# Side-chain edits in a minibinder against ribosome-binding factor A

The starting binder covered one face of the C-terminal helix of ribosome-binding factor A, from the Nitrospinae/Tectomicrobia group, along with the segment leading into it. That surface offered leucines and isoleucines bordered by charged side chains.

Target sequence: MQYPRAARVAELIHAELSSLLLKEVKDPRVKNVVITRVEVSRDMRLATAHFSRYGEGRGSEEEIAEGLIGLDRAVGFLRAKLGERLELRVVPNLRFLVDRGVAYSDEIERLLAGIRKRERRKKEAR

Starting binder, 64 residues: PFSKEEIKKFKEESEPLEKQAKEIKRILKKYKGGGLPKESIEALKARLQHIYDVLLVNKLGINQ

The binder's first helix formed salt bridges with target Arg116 and Glu119 and set Ile27 against target Ile115. Its second helix ran from target Leu111 past Val102 to Arg95. All structures and effects on binding were computed with a model, and none was measured.

## 1. Positions 23, 35 and 54

Glu23 to Ile, Gly35 to Tyr and Val54 to Trp were together predicted to weaken binding greatly. The model could not place this variant reliably. In the starting design, which remained the lead, Glu23 paired with target Arg116, the Gly35 backbone hydrogen-bonded to target Arg118, and Val54 lay against target Leu97. Lost charge or added bulk could have been responsible.

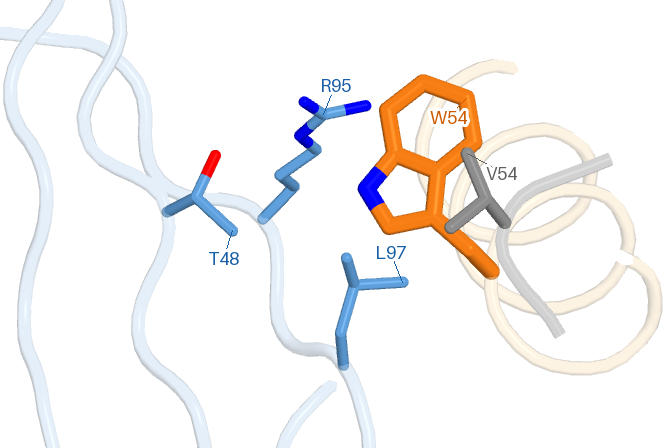
Val54 to Trp on the earlier pose, with the old side chain gray, the new one orange, and target Thr48, Arg95 and Leu97 blue. In every panel, a dashed line is a polar contact in that particular model; the text follows the consensus of the predictions, so the two can differ.

## 2. Positions 25, 40 and 50

With Lys25 to Ile, Ser40 to Val and His50 to Phe, predicted affinity rose, and this variant became the current lead. His50 had touched target Val102, whereas Phe50 also reached Val34 and Tyr54, a largely nonpolar patch that plausibly suited a phenyl ring. Val40 grazed target Leu111 and Ile115, where serine had rested on Leu111, and position 25 made no lasting contact in either form.

The binder also shifted. Its Phe2 and Phe10 met target Leu22, while contacts with target Asn93 and Asp43 were lost. No single edit could be credited with the gain.

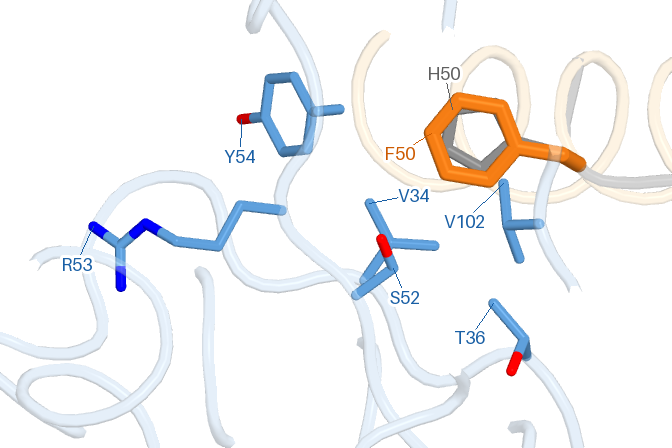
His50 to Phe near target Val34, Tyr54 and Val102, with the old binder laid onto the new pose.

## 3. Positions 31, 46 and 47

The variant carrying Tyr31 to Phe, Ala46 to Leu and Arg47 to Lys was less likely to bind, by the model, and was dropped. Without its hydroxyl, residue 31 lost the hydrogen bond to target Glu119. Lys47 kept arginine's contact with target Ile108 but not Ser105, and Leu46, like alanine, only brushed target Gly101. Either loss may have contributed.

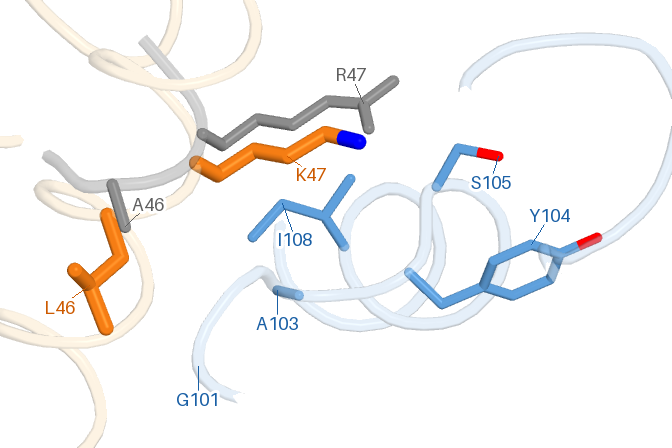
Arg47 to Lys and Ala46 to Leu beside target Gly101, Ser105 and Ile108.

## 4. Positions 32, 50 and 57

Predicted affinity fell sharply with Lys32 to Pro, Phe50 to Glu and Val57 to Asp. No dependable complex emerged. In the current lead, Phe50 lay against target Val34, Tyr54 and Val102, and Val57 against target Leu22, so carboxylates there would probably have been costly to bury. Lys32 had no stable partner on the target, although proline might have distorted its loop.

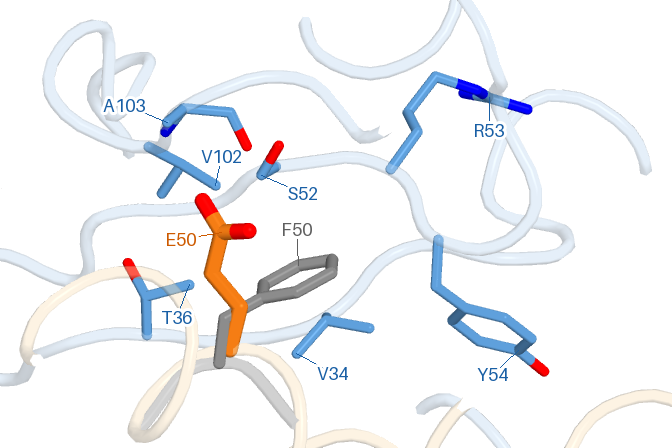
Phe50 to Glu on the earlier pose, near target Val34, Tyr54 and Val102.

## 5. Positions 40, 50 and 57

Val40 to Asp, Phe50 to Gln and Val57 to Thr made the design far less likely to bind, by the model. Its placement became uncertain. The edits put polar groups on the second helix where nonpolar ones had faced target Leu111, Val34 and Leu22, respectively. This suggested a need for a hydrophobic face without showing which position mattered most.

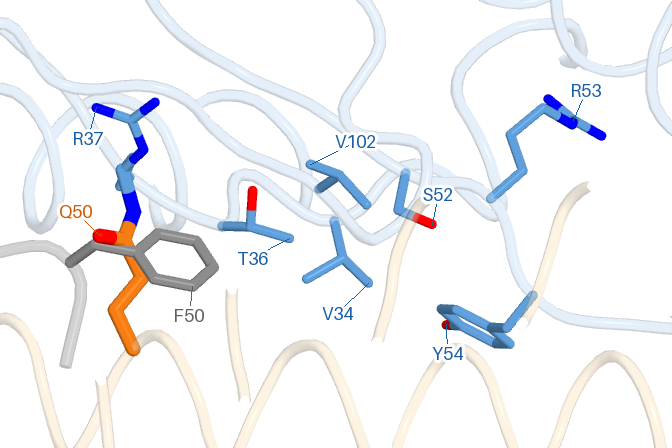
Phe50 to Gln with target Val34, Ser52, Tyr54 and Val102.

## 6. Position 57

On its own, Val57 to Tyr was predicted to weaken binding and was not kept. Valine had rested against target Leu22, but tyrosine only skimmed target Asn32 and Val33. Binder Phe50 also lost target Val34, suggesting that the larger side chain fitted poorly and disturbed nearby packing.

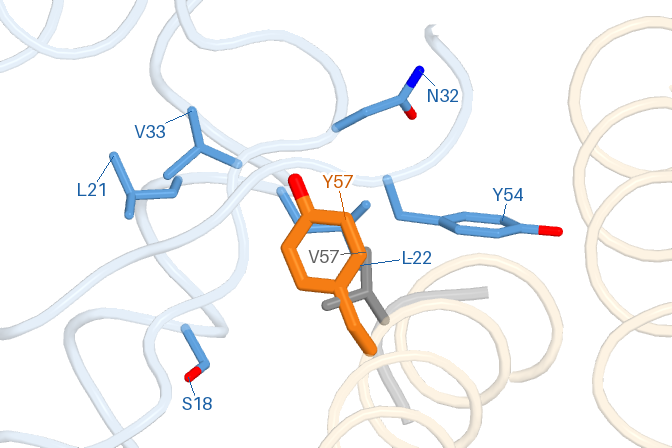
Val57 to Tyr among target Leu22, Asn32 and Val33.

## 7. Positions 31, 35 and 54

Combining Tyr31 to Lys, Gly35 to Tyr and Val54 to Tyr lowered predicted affinity steeply. The model found no convincing arrangement of the chains. The edits removed the hydroxyl bonded to target Glu119, replaced the loop glycine bonded to target Arg118, and enlarged a valine seated against target Val34 and Tyr54. Crowding or loop strain was plausible, but neither was isolated.

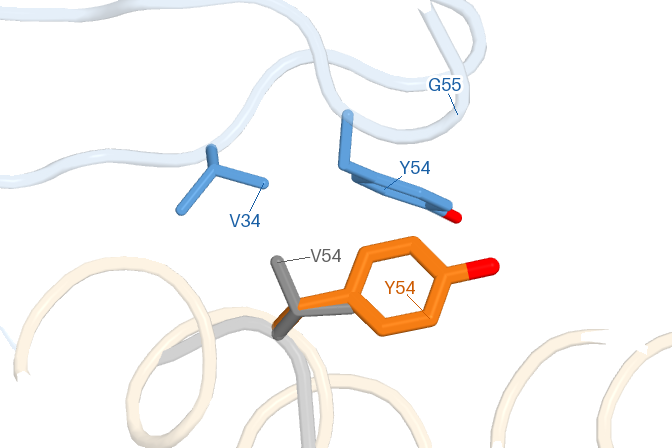
Binder Val54 to Tyr on the earlier pose, beside target Val34, Tyr54 and Gly55.

## 8. Positions 2, 47 and 57

Phe2 to Leu, Arg47 to Thr and Val57 to Tyr were predicted to weaken binding severely. The binding mode was left unresolved. Phe2 and Val57 had shared target Leu22, while Arg47 had reached target Ser105 and Ile108. Tyr57 alone had been less damaging, so the smaller side chains at 2 or 47 probably added to the loss.

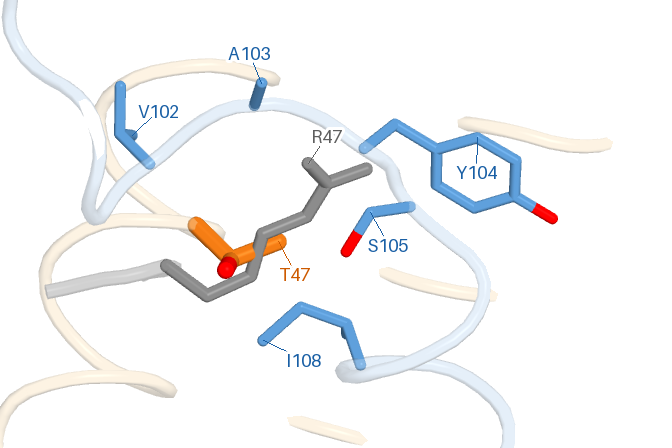
Arg47 to Thr near target Val102, Ser105 and Ile108.

## 9. Positions 30, 44 and 47

After Lys30 to Glu, Leu44 to His and Arg47 to Phe, the model rated binding much less likely. It gave no trustworthy pose. Glu30 put a like charge where lysine had paired with target Glu119, and His44 added polarity where leucine had lightly met target Ile108, Leu112 and Ile115. The effect of Phe47, replacing an arginine against target Ser105 and Ile108, could not be separated from these.

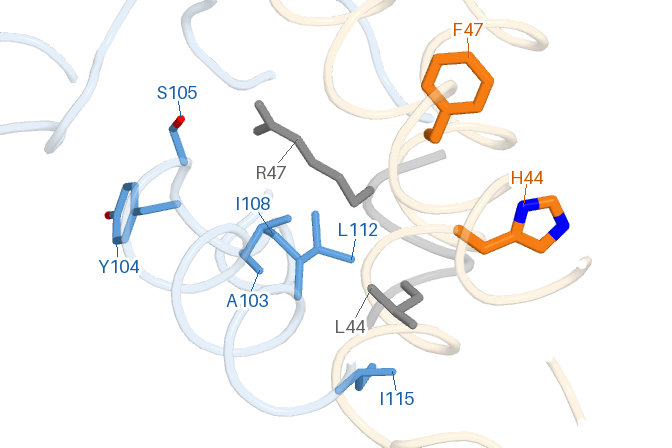
Arg47 to Phe and Leu44 to His on the earlier pose, near target Ser105, Ile108 and Leu112.

## 10. Positions 36, 40 and 61

Leu36 to Trp, Val40 to Phe and Gly61 to Ile produced a large fall in predicted affinity. Locally, contacts grew: Trp36 extended from target Ile115 to Gly114 and Arg118, Phe40 pressed against target Leu111, and Ile61 met target Arg95, whereas glycine had grazed Leu22. However, the binder shifted toward its starting contacts, taking Phe2 and Phe10 off target Leu22 and Phe50 off target Val34. Those losses apparently outweighed the local gains.

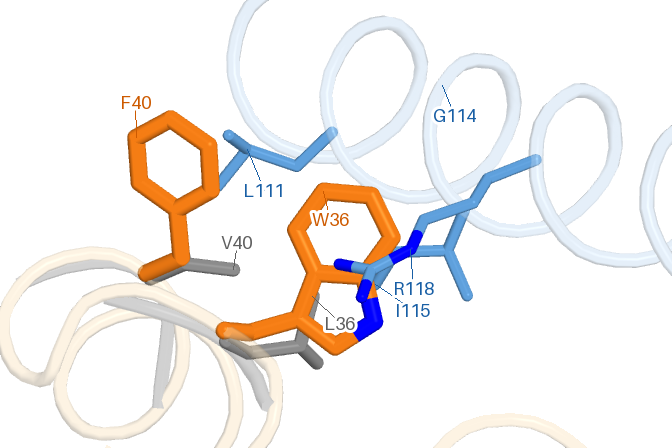
Leu36 to Trp and Val40 to Phe near target Leu111, Ile115 and Arg118, with the old binder laid onto the new pose.

## 11. Position 27

The single edit Ile27 to Phe was predicted to weaken binding drastically. Isoleucine had projected from the first helix onto target Ile115, and with phenylalanine the binder could no longer be positioned with confidence. Both residues are hydrophobic, so size and shape were the likely problem.

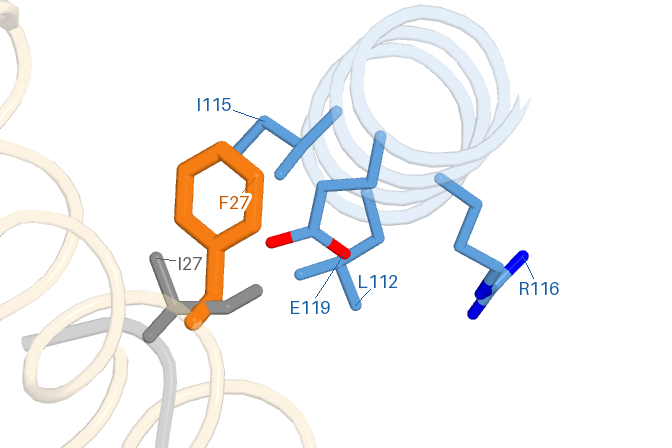
Ile27 to Phe on the earlier pose, facing target Leu112, Ile115, Arg116 and Glu119.

## 12. Position 47

Arg47 to Tyr was predicted to strengthen binding and joined the current lead. Tyrosine preserved arginine's contacts with target Ser105 and Ile108 and added Val102 and Ala103, in the loop preceding the target helix. Its flat ring probably covered this junction more fully. The earlier variant with a similar ring, Phe47, may therefore have suffered from its other edits or from lacking the hydroxyl.

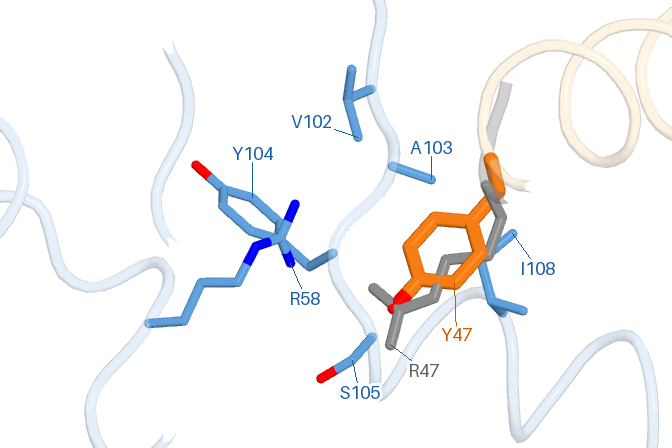
Arg47 to Tyr beside target Val102, Ala103, Ser105 and Ile108.

## 13. Positions 2, 9 and 50

With Phe2 to Val, Lys9 to Trp and Phe50 to Thr, predicted affinity fell far below that of the current lead. No reliable complex was obtained. Replacing Lys9 removed a positive charge close to target Lys31, which might have helped. The other edits, however, stripped the rings that had covered target Leu22 and Lys23 (Phe2) and target Val34, Ser52, Tyr54 and Val102 (Phe50).

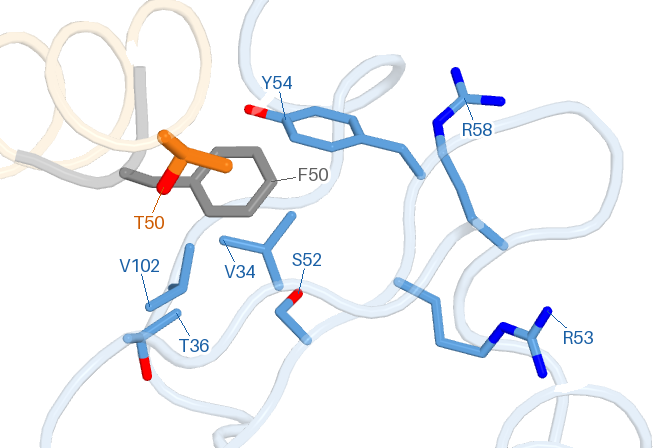
Phe50 to Thr with target Val34, Ser52, Tyr54 and Val102.

## 14. Position 60

Leu60 to Val left the design far less likely to bind, by the model. Leucine had made only glancing contact with target Leu22 and Lys23, and valine held none. The binder moved, regaining target Asn93 and Asp43 while Phe2 and Phe10 left target Leu22 and Phe50 left target Tyr54. The small local loss did not explain so large an effect, though valine's lower helix propensity may have contributed.

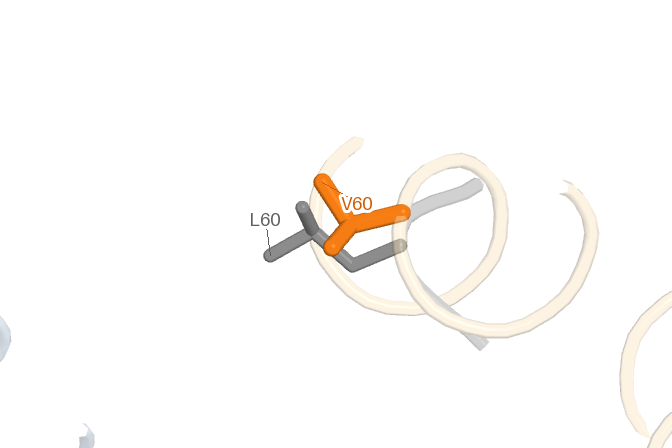
Leu60 to Val, with the old binder laid onto the new pose and no target residue near enough to draw.

## 15. Position 56

Predicted affinity rose with Leu56 to Phe, and the edit was carried forward. Leucine had made no consistent contact, whereas phenylalanine reached Ala15 and Ser18 on the target helix bearing Leu22. These small side chains plausibly left room for a ring to lie against the helix and widen the interface.

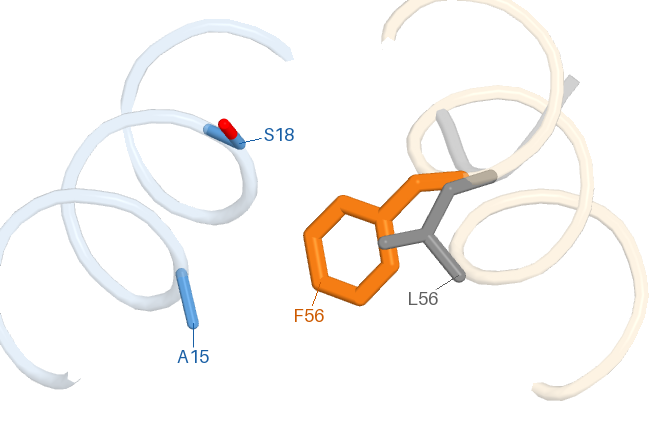
Leu56 to Phe next to target Ala15 and Ser18.

## 16. Position 50

Phe50 to Gly was predicted to weaken binding greatly. The ring's contacts with target Val34, Ser52, Tyr54 and Val102 gave way to a faint touch on Arg100. The pose changed, separating binder Phe2 and Phe10 from target Leu22 and binder Glu13 from target Tyr54. This isolated edit supported Phe50 as an anchor, although glycine may also have loosened the helix.

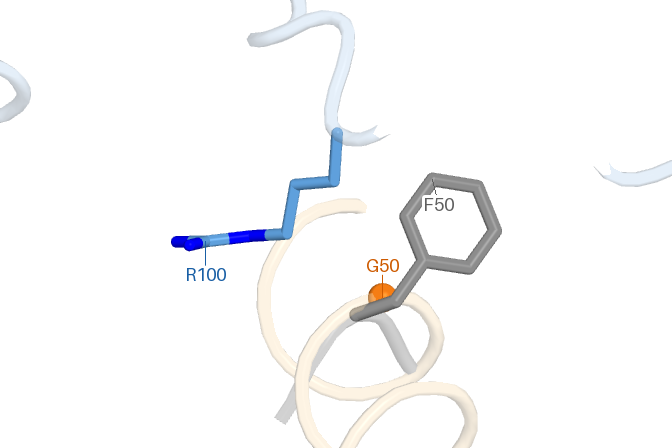
Phe50 to Gly near target Arg100, with the old binder laid onto the new pose.

## 17. Position 24

Ile24 to Val lowered predicted affinity and was not retained. Isoleucine had sat against target Leu112, which the shorter valine scarcely reached. Binder Glu23 also lost that leucine, while Tyr47 and Phe50 lost target Ser105 and Ser52, respectively. Isoleucine's extra carbon apparently helped to seat the binder.

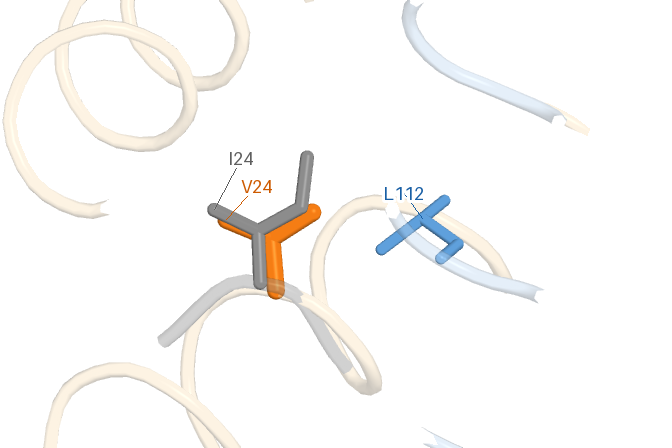
Ile24 to Val opposite target Leu112.

## 18. Position 60

By the model, Leu60 to Asp made binding much less likely. In the current lead, Leu60 lay against target Ser19, but aspartate found no steady partner. Binder Glu13 lost target Tyr54 and Tyr47 lost target Val102 and Ala103, while Gln20 gained a hydrogen bond to target Glu109. Taken with the valine result, this suggested that position 60 needed leucine's nonpolar reach or its preference for helices.

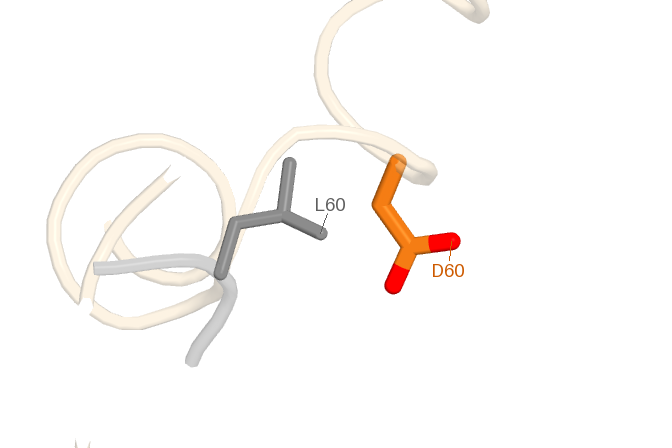
Leu60 to Asp, with the old binder laid onto the new pose and no target residue within drawing range.

## The final design and what the predictions favored

Variant 15 was the best overall, with predicted affinity far above the start and a confidently modelled interface. It carried Lys25 to Ile, Ser40 to Val, Arg47 to Tyr, His50 to Phe and Leu56 to Phe.

Final sequence: PFSKEEIKKFKEESEPLEKQAKEIIRILKKYKGGGLPKEVIEALKAYLQFIYDVLFVNKLGINQ

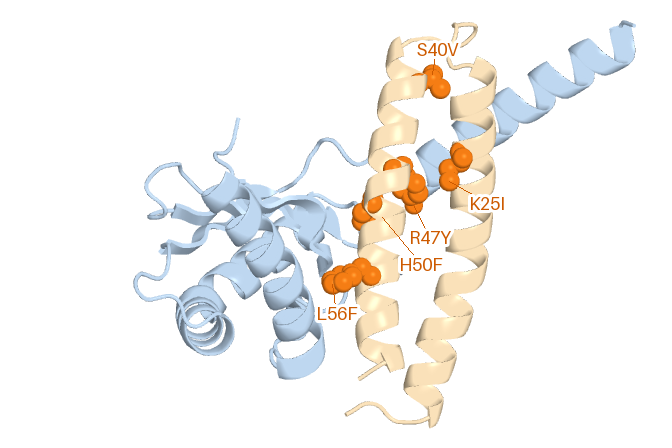
The final complex, with the target pale blue, the binder pale orange and side chains that differ from the start as orange spheres.

The predictions favored aromatic rings at specific sites on the binder's second helix: Phe50 against target Val34, Ser52, Tyr54 and Val102, Tyr47 across the junction from target Val102 to Ile108, and Phe56 over target Ala15 and Ser18. Elsewhere they favored closely fitted aliphatic side chains, with Ile24 on target Leu112, Ile27 on target Ile115, Leu60 on target Ser19, and Val57 joining Phe2 and Phe10 around target Leu22.

The best design also kept a polar rim, in which Glu23 paired with target Arg116, the Gly35 backbone bonded to target Arg118, and Arg26, Lys30 and Tyr31 engaged target Glu119. None of these rim residues was edited alone, so their individual value remained uncertain.

The changes to avoid, by the model, were large rings at 27 or 57, shorter side chains at 24, 50 or 60, and combinations that made the hydrophobic face polar. Added bulk was favored where it reached more of the target while leaving the binder seated on target Leu22 and Val34.